Nanobody binding at a helical surface of FliS

How do you bind a surface that is both oily and charged? Our target is the flagellar secretion chaperone FliS from Thermoleophilia, and its helices present leucine, isoleucine and phenylalanine alongside several glutamates and an arginine. A binder has to cover the hydrocarbon while leaving each charge either a partner or access to water. All the structures and outcomes here are computed, and none has been measured in an experiment.

Here is the target: MATYAGNQSAAYKQQSILTAPPGRLVVMLYDGCLRFLFQSAYAMREGDRRQSQDRMRRAEAIIDELTVTLDHDRGGEIASRLQGIYAFCRRHLMEAAAEQDPTKIEEVSELLSELREAWAEIAGSEA

And here is the starting nanobody: QVQLQESGGGLVQAGGSLRLSCTTSGFTKKAYVISWFRQAPGEEREFVGAIRAAGGETDYADSVKGRFTISRDNAKNTFYLQMNSLKTEDTAVYYCAKAKSLLMYRKVEDIEYWGQGTQVTVSS

Co-folded model of the target and the binder:
């Protein structure tokens, strides 16, 4: 699957956002974020700090998008819990970069993967 | 394989403090939630509080907020429930538990593994 930054990926993403159900959009954002986090951790292990930082910033932008699109009025305590998780992810990635600790990136990936599975079930649960 | 074992229960006077421990083993993932529940005689299990293992964010029932604190020992697979300003109404068997998910952990049906429980008795 193309990245959100690629021309083909951008065109595909734009069409999916306009025509996909809300759950499908969220899953696509999670998948992009997870891909960037993987690339960031890999680059960090290879000593490529510049590439690692670039991929991390892309992942962080997706986390910020997920955060600002939370519907606290409809989502209640679940939206608040998600906001807390996203805030932790942002802090943990900042620490990962400061310490050059790729295991912290991977911990964020594990957390987001668990949430992604829940969103995927919602996206796939049409009668 | 997943195991949770509570300890630290006992008898304490009202207004006193007690710290419960929950030792965990057999967990394969680092992103999970540990919840504390309690059950008074003749009552259903009720939520006390929870902590997300990754990051340490906590959530508490209104009845214990400000008096109870949940924490984790980063060097060990042990979680703590610090109970201060204890009241006779806090008398119960206390359970630590592993939730099925990161977001749903406040109800009995949200729990996949339970510890054996430890008795806390608060005398007046």
């Amino acid at each position: 699957m193309a990245t959100y930054a690629g021309n083909q990926s951008a065109a595909y993403k734009q069409q999916s956002i306009l025509t996909a159900p809300p759950g499908r959009l969220v899953v696509m954002l999670y998948d992009g974020c997870l891909r960037f986090l993987f690339q960031s951790a890999y680059a960090m292990r290879e000593g490529d700090r510049r590439q690692s930082q670039d991929r991390m910033r892309r992942a962080e932008a997706i986390i910020d998008e997920l955060t600002v699109t939370l519907d606290h009025d409809r989502g209640g305590e679940i939206a608040s819990r998600l906001q807390g998780i996203y805030a932790f992810c942002r802090r943990h990635l900042m620490e990962a970069a400061a310490e050059q600790d790729p295991t912290k990136i991977e911990e964020v990936s594990e957390l987001l993967s668990e949430l992604r599975e829940a969103w995927a079930e919602i996206a796939g649960s049409e009668a | 394989q997943v195991q949770l074992q509570e300890s630290g229960g006992g008898l304490v006077q009202a207004g006193g403090s007690l710290r419960l421990s929950c030792t965990t083993s057999g967990f394969t993932k680092k992103a999970y939630v540990i919840s504390w529940f309690r059950q008074a005689p003749g009552e259903e299990r009720e939520f006390v509080g929870a902590i997300r293992a990754a990051g340490g964010e906590t959530d508490y029932a209104d009845s214990v907020k400000g008096r109870f604190t949940i924490s984790r020992d980063n060097a060990k697979n042990t979680f703590y429930l610090q109970m201060n300003s204890l009241k006779t109404e806090d008398t119960a068997v206390y359970y630590c538990a592993k939730a099925k998910s990161l977001l749903m952990y406040r109800k009995v049906e949200d729990i996949e593994y339970w510890g054996q429980g430890t008795q806390v008795t608060v005398s007046s």

Residues are numbered sequentially along each chain, without an antibody numbering scheme. At the start, all three binding loops touch FliS. In CDR1, Lys29 forms a salt bridge with target Glu114, the Lys30 backbone hydrogen-bonds to target Glu110, and Ala31 rests on target Leu111. In CDR2, Arg52 lies against target Ile85. In CDR3, Leu102 and Leu103 cover a cluster of target leucines, while Tyr105 and the Leu103 backbone hydrogen-bond to target Arg81.

Each step makes one mutation in the best nanobody so far, which we call the template, and is compared with it.

1. We begin in CDR1 with alanine 31 to asparagine, and predicted binding is weaker. The alanine methyl sits against target Leu111, whereas the variant cannot be placed reliably, so we have no new contacts to inspect. A larger, polar amide probably suits that hydrophobic spot poorly. We keep Ala31.

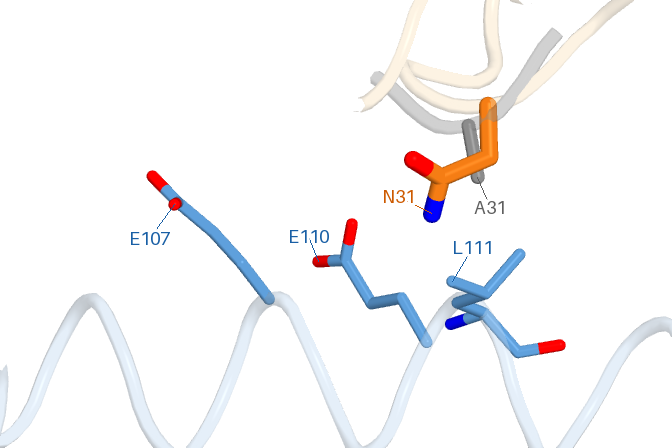
Alanine 31 to asparagine, with the old side chain in gray, the new one in orange, and target Glu107, Glu110 and Leu111 in blue. The close-ups each come from a single predicted structure, whose polar contacts are dashed; the description keeps to bonds found in a majority of the models.

2. In CDR2, glutamate 57 to glutamine leaves predicted binding about the same. Glu57 only grazes target Gly84 and Ile85; with glutamine, the nanobody shifts and brushes Gly84 alone. The negative charge seems to contribute little at this edge, and the template is unchanged.

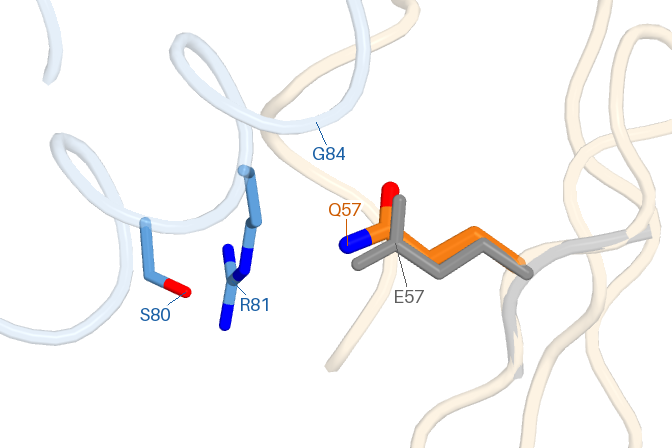
Glutamate 57 to glutamine near target Ser80, Arg81 and Gly84, with the old binder overlaid on the new pose.

3. At the same position, glutamate 57 to aspartate is computed to be unfavorable. Aspartate keeps the charge on a shorter side chain, and the variant has no dependable pose. Since glutamine is tolerated, length may matter more than charge, although the faint original contacts with target Gly84 and Ile85 do not show why. Glu57 stays.

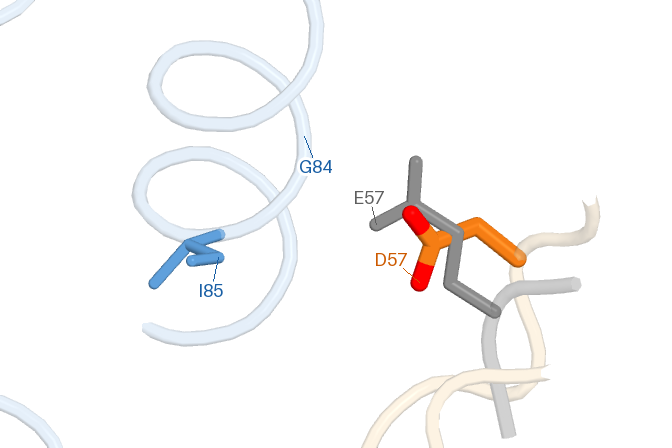
Glutamate 57 to aspartate, beside target Gly84 and Ile85.

4. Arginine 52 to threonine, also in CDR2, brings a large predicted loss. Arginine lies against target Ile85, a reminder that a long charged side chain also offers a surface for packing. Short, branched threonine may be unable to reach that far, but its pose is too uncertain to check. We retain Arg52.

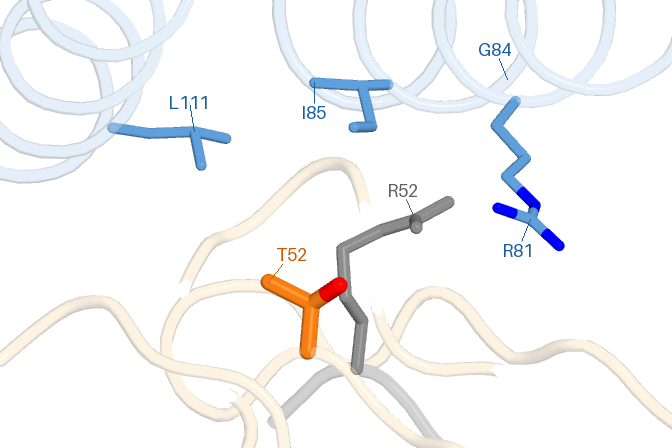
Arginine 52 to threonine, with target Arg81, Gly84, Ile85 and Leu111.

5. Aspartate 59 to glutamate is favored by the calculation. In the template this CDR2 residue hardly reaches target Arg81, but with an extra methylene it forms a salt bridge there. Elsewhere, binder Lys30 gains a salt bridge with target Glu107. Glu59 also comes near the like charge of target Glu77, a cost that the new pairings apparently outweigh. This variant becomes the template.

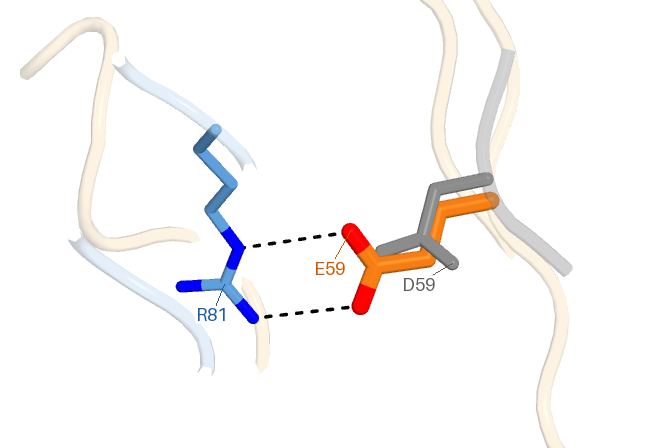
Aspartate 59 to glutamate, next to target Arg81.

6. With glycine 55 to aspartate, again in CDR2, predicted binding is stronger. Glycine makes only slight contact with target Phe88, while aspartate settles against it. The added contact may help, though a carboxylate is not an obvious partner for an aromatic ring. We carry Asp55 forward along with Glu59.

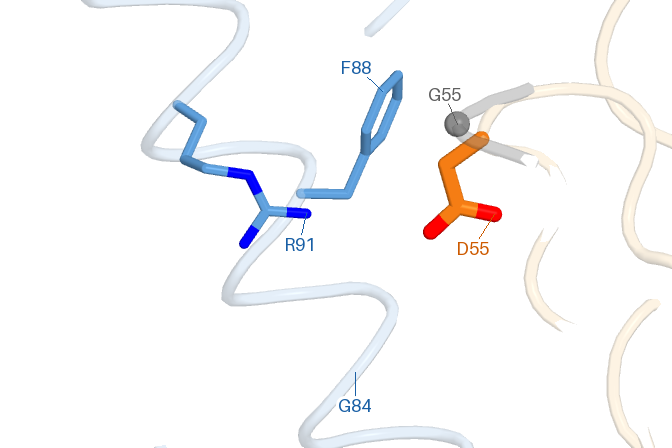
Glycine 55 to aspartate, with target Gly84, Phe88 and Arg91.

7. Moving to CDR3, arginine 106 to lysine makes no appreciable difference to predicted binding. Arg106 sits close to another positive charge, target Arg81. Lysine remains near that charge and adds a salt bridge with target Glu77. A salt bridge need not pay off, perhaps because both partners give up some water to form it. The template keeps Arg106.

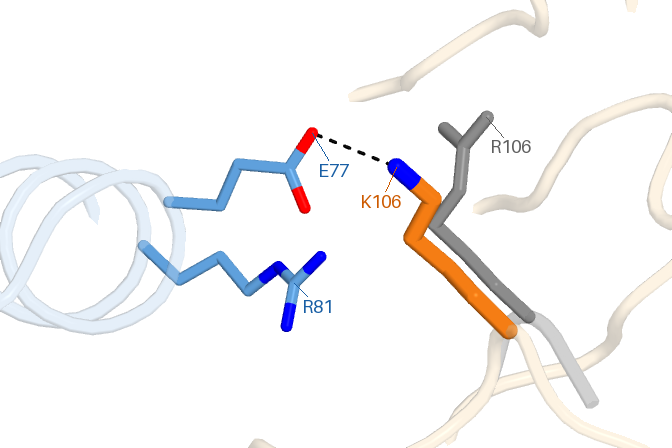
Arginine 106 to lysine, near target Glu77 and Arg81.

8. Arginine 106 to tyrosine is strongly disfavored by the calculation. Tyrosine removes the repulsion with target Arg81 and lies against that residue, so the local contacts do not explain the result. Taken with lysine, it suggests a preference for a flexible, positive side chain, possibly because the wider site is acidic. Arg106 stays.

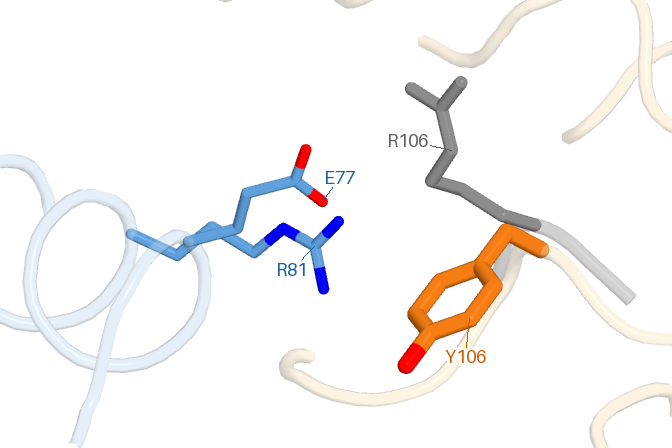
Arginine 106 to tyrosine, near target Glu77 and Arg81.

9. Back in CDR2, aspartate 55 to phenylalanine makes predicted binding much weaker. Aspartate contacts target Phe88, and the new ring contacts both Phe88 and Ile85. That looks like a good hydrophobic match, so we infer that something beyond packing matters here, perhaps charge or shape. We keep Asp55.

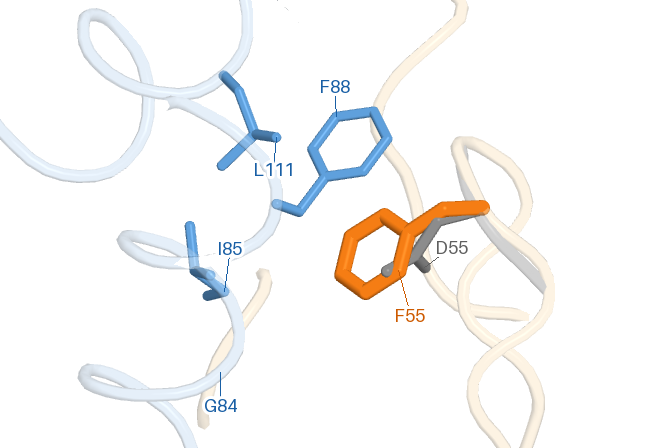
Aspartate 55 to phenylalanine among target Gly84, Ile85, Phe88 and Leu111, with the old binder overlaid on the new pose.

10. Tyrosine 105 to alanine, in CDR3, is computed to be highly unfavorable. Tyrosine both rests against target Arg81 and hydrogen-bonds to it. The alanine variant yields no trustworthy placement, but a methyl group is unlikely to replace either the ring or its hydroxyl. Since both go at once, we cannot say which matters more. Tyr105 remains.

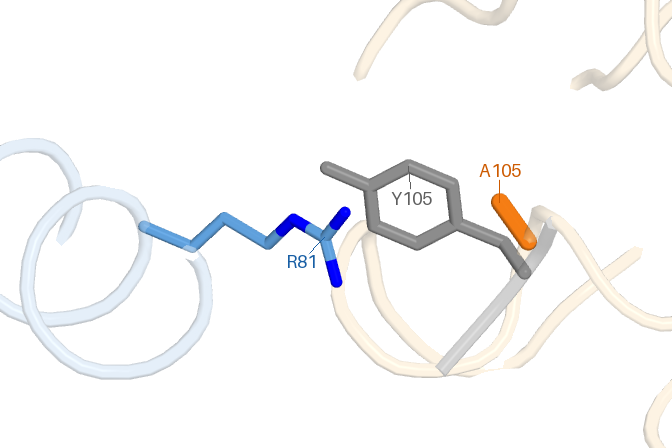
Tyrosine 105 to alanine beside target Arg81, with the variant overlaid on the earlier design's pose.

11. Aspartate 55 to tyrosine gives a predicted loss. Both residues lie against target Phe88, so that contact does not distinguish them. The setback is smaller than with phenylalanine, which may mean that the hydroxyl restores some useful polarity to this part of CDR2. The template still carries aspartate.

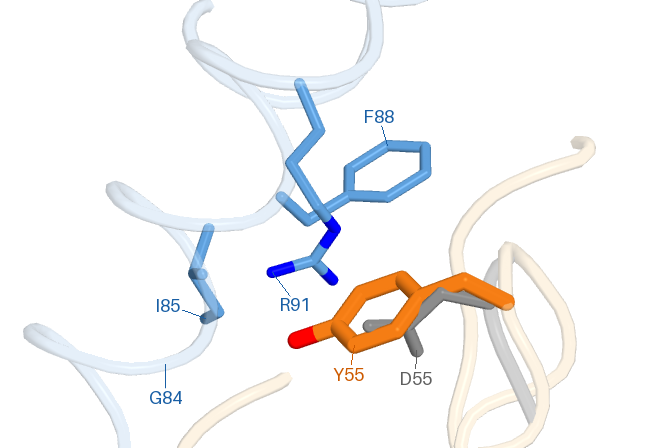
Aspartate 55 to tyrosine among target Gly84, Ile85, Phe88 and Arg91, with the old binder overlaid on the new pose.

12. For leucine 103 to phenylalanine, in CDR3, predicted binding is far weaker. In the current template, leucine nestles among target Ile78, Leu82 and Leu115, and its backbone hydrogen-bonds to target Arg81. Phenylalanine keeps all this and adds packing against target Arg81 and Ala118, while binder Arg106 also presses against Arg81. More contact need not mean a better fit: the rigid ring may crowd a space suited to leucine. We retain Leu103.

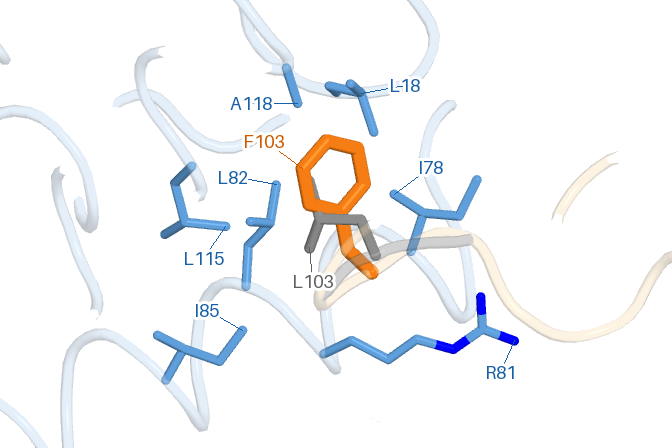
Leucine 103 to phenylalanine, with target residues including Ile78, Arg81, Leu82, Leu115 and Ala118.

13. In CDR1, lysine 29 to glycine gives a predicted gain. Lysine lies against target Glu110 and Glu114 and forms a salt bridge with the latter, whereas glycine merely brushes Glu110. Over in CDR2, however, binder Ala54 now meets target Leu111. Removing the side chain, or freeing the backbone, may let the loops seat better as a group. Gly29 joins the template.

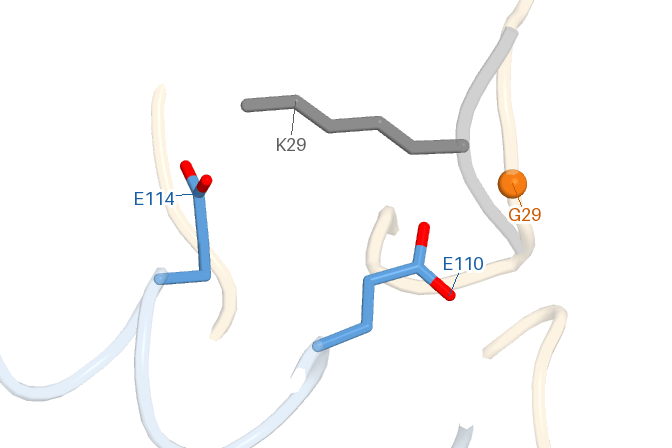
Lysine 29 to glycine, beside target Glu110 and Glu114.

14. Glycine 29 to proline is heavily disfavored by the calculation. Proline makes fuller contact with target Glu110, but its neighbours lose theirs. Binder Lys30 gives up its packing and salt bridge with target Glu107, and binder Ala31 no longer lies against Glu110. Proline restricts the backbone, so the order of glycine, then lysine, then proline is consistent with a need for flexibility. Gly29 stays.

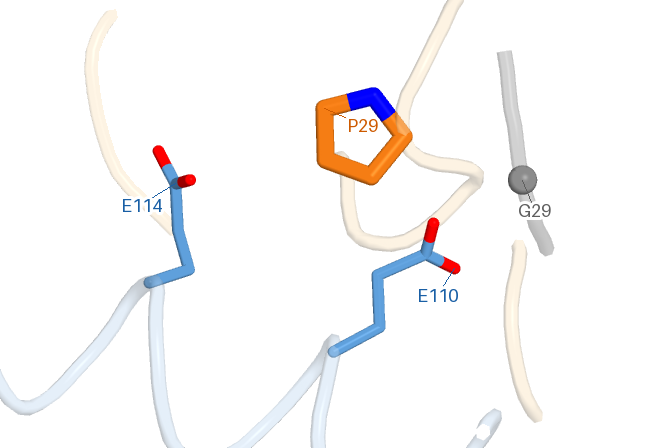
Glycine 29 to proline, beside target Glu110 and Glu114.

15. Aspartate 55 to alanine, in CDR2, produces a large predicted loss. Alanine still rests on target Phe88, and binder Leu103 even gains packing against target Arg81. Because glycine, alanine and both aromatic residues all trail aspartate, excess bulk cannot be the whole explanation. The carboxylate itself probably matters, though the contacts do not reveal how. We keep Asp55.

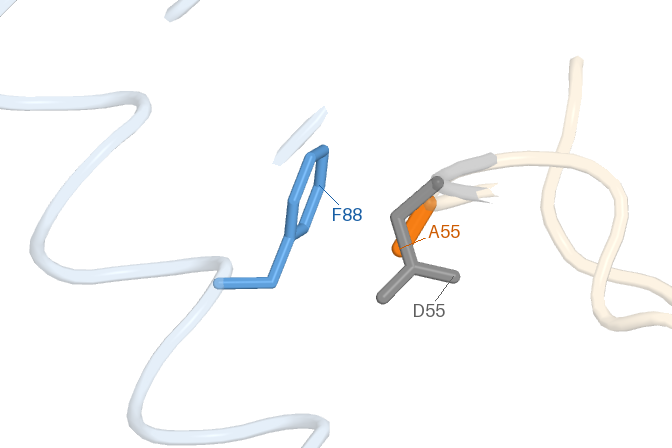
Aspartate 55 to alanine beside target Phe88, with the old binder overlaid on the new pose.

The best design of the series carries three mutations: lysine 29 to glycine, glycine 55 to aspartate and aspartate 59 to glutamate. Its predicted binding is much stronger than that of the starting nanobody, and its interface is modelled with confidence.

Here is its sequence: QVQLQESGGGLVQAGGSLRLSCTTSGFTGKAYVISWFRQAPGEEREFVGAIRAADGETEYADSVKGRFTISRDNAKNTFYLQMNSLKTEDTAVYYCAKAKSLLMYRKVEDIEYWGQGTQVTVSS

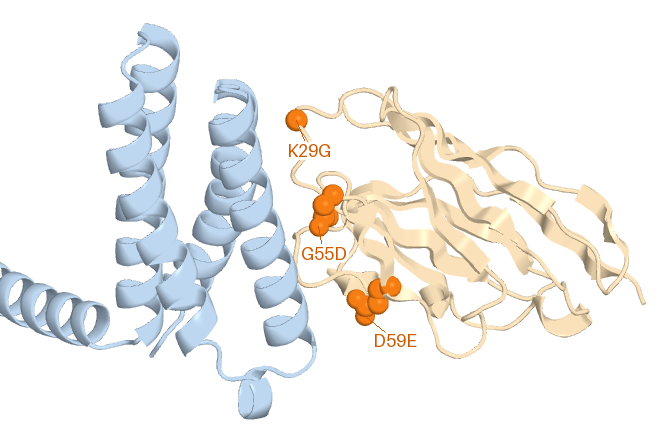
The whole final complex, with FliS in pale blue, the nanobody in pale orange, and the side chains that differ from the start as orange spheres.

So what does this surface want from a binder? The predictions favor an aliphatic centre, with binder Leu102, Leu103 and Met104 together covering target Ile78, Leu82, Leu111 and Leu115, although only position 103 is varied here. They favor surrounding target Arg81 with partners: the Leu103 backbone, a tyrosine at 105, and an acid at 59 long enough to form a salt bridge.

Around that centre, the calculation prefers a flexible glycine at binder position 29 and a small alanine at 31, with Lys30 paired to target Glu107. It prefers a long arginine at 52 against target Ile85, aspartate at 55 against target Phe88, glutamate or glutamine at 57, and a positive side chain at 106.

The predictions argue against proline at 29, a larger polar residue at 31, shortening at 52, 57 or 105, alanine at 55, and aromatic rings at 55, 103 or 106. Several of those mutations add contacts and still weaken predicted binding, so judge each side chain by how the whole interface responds to it.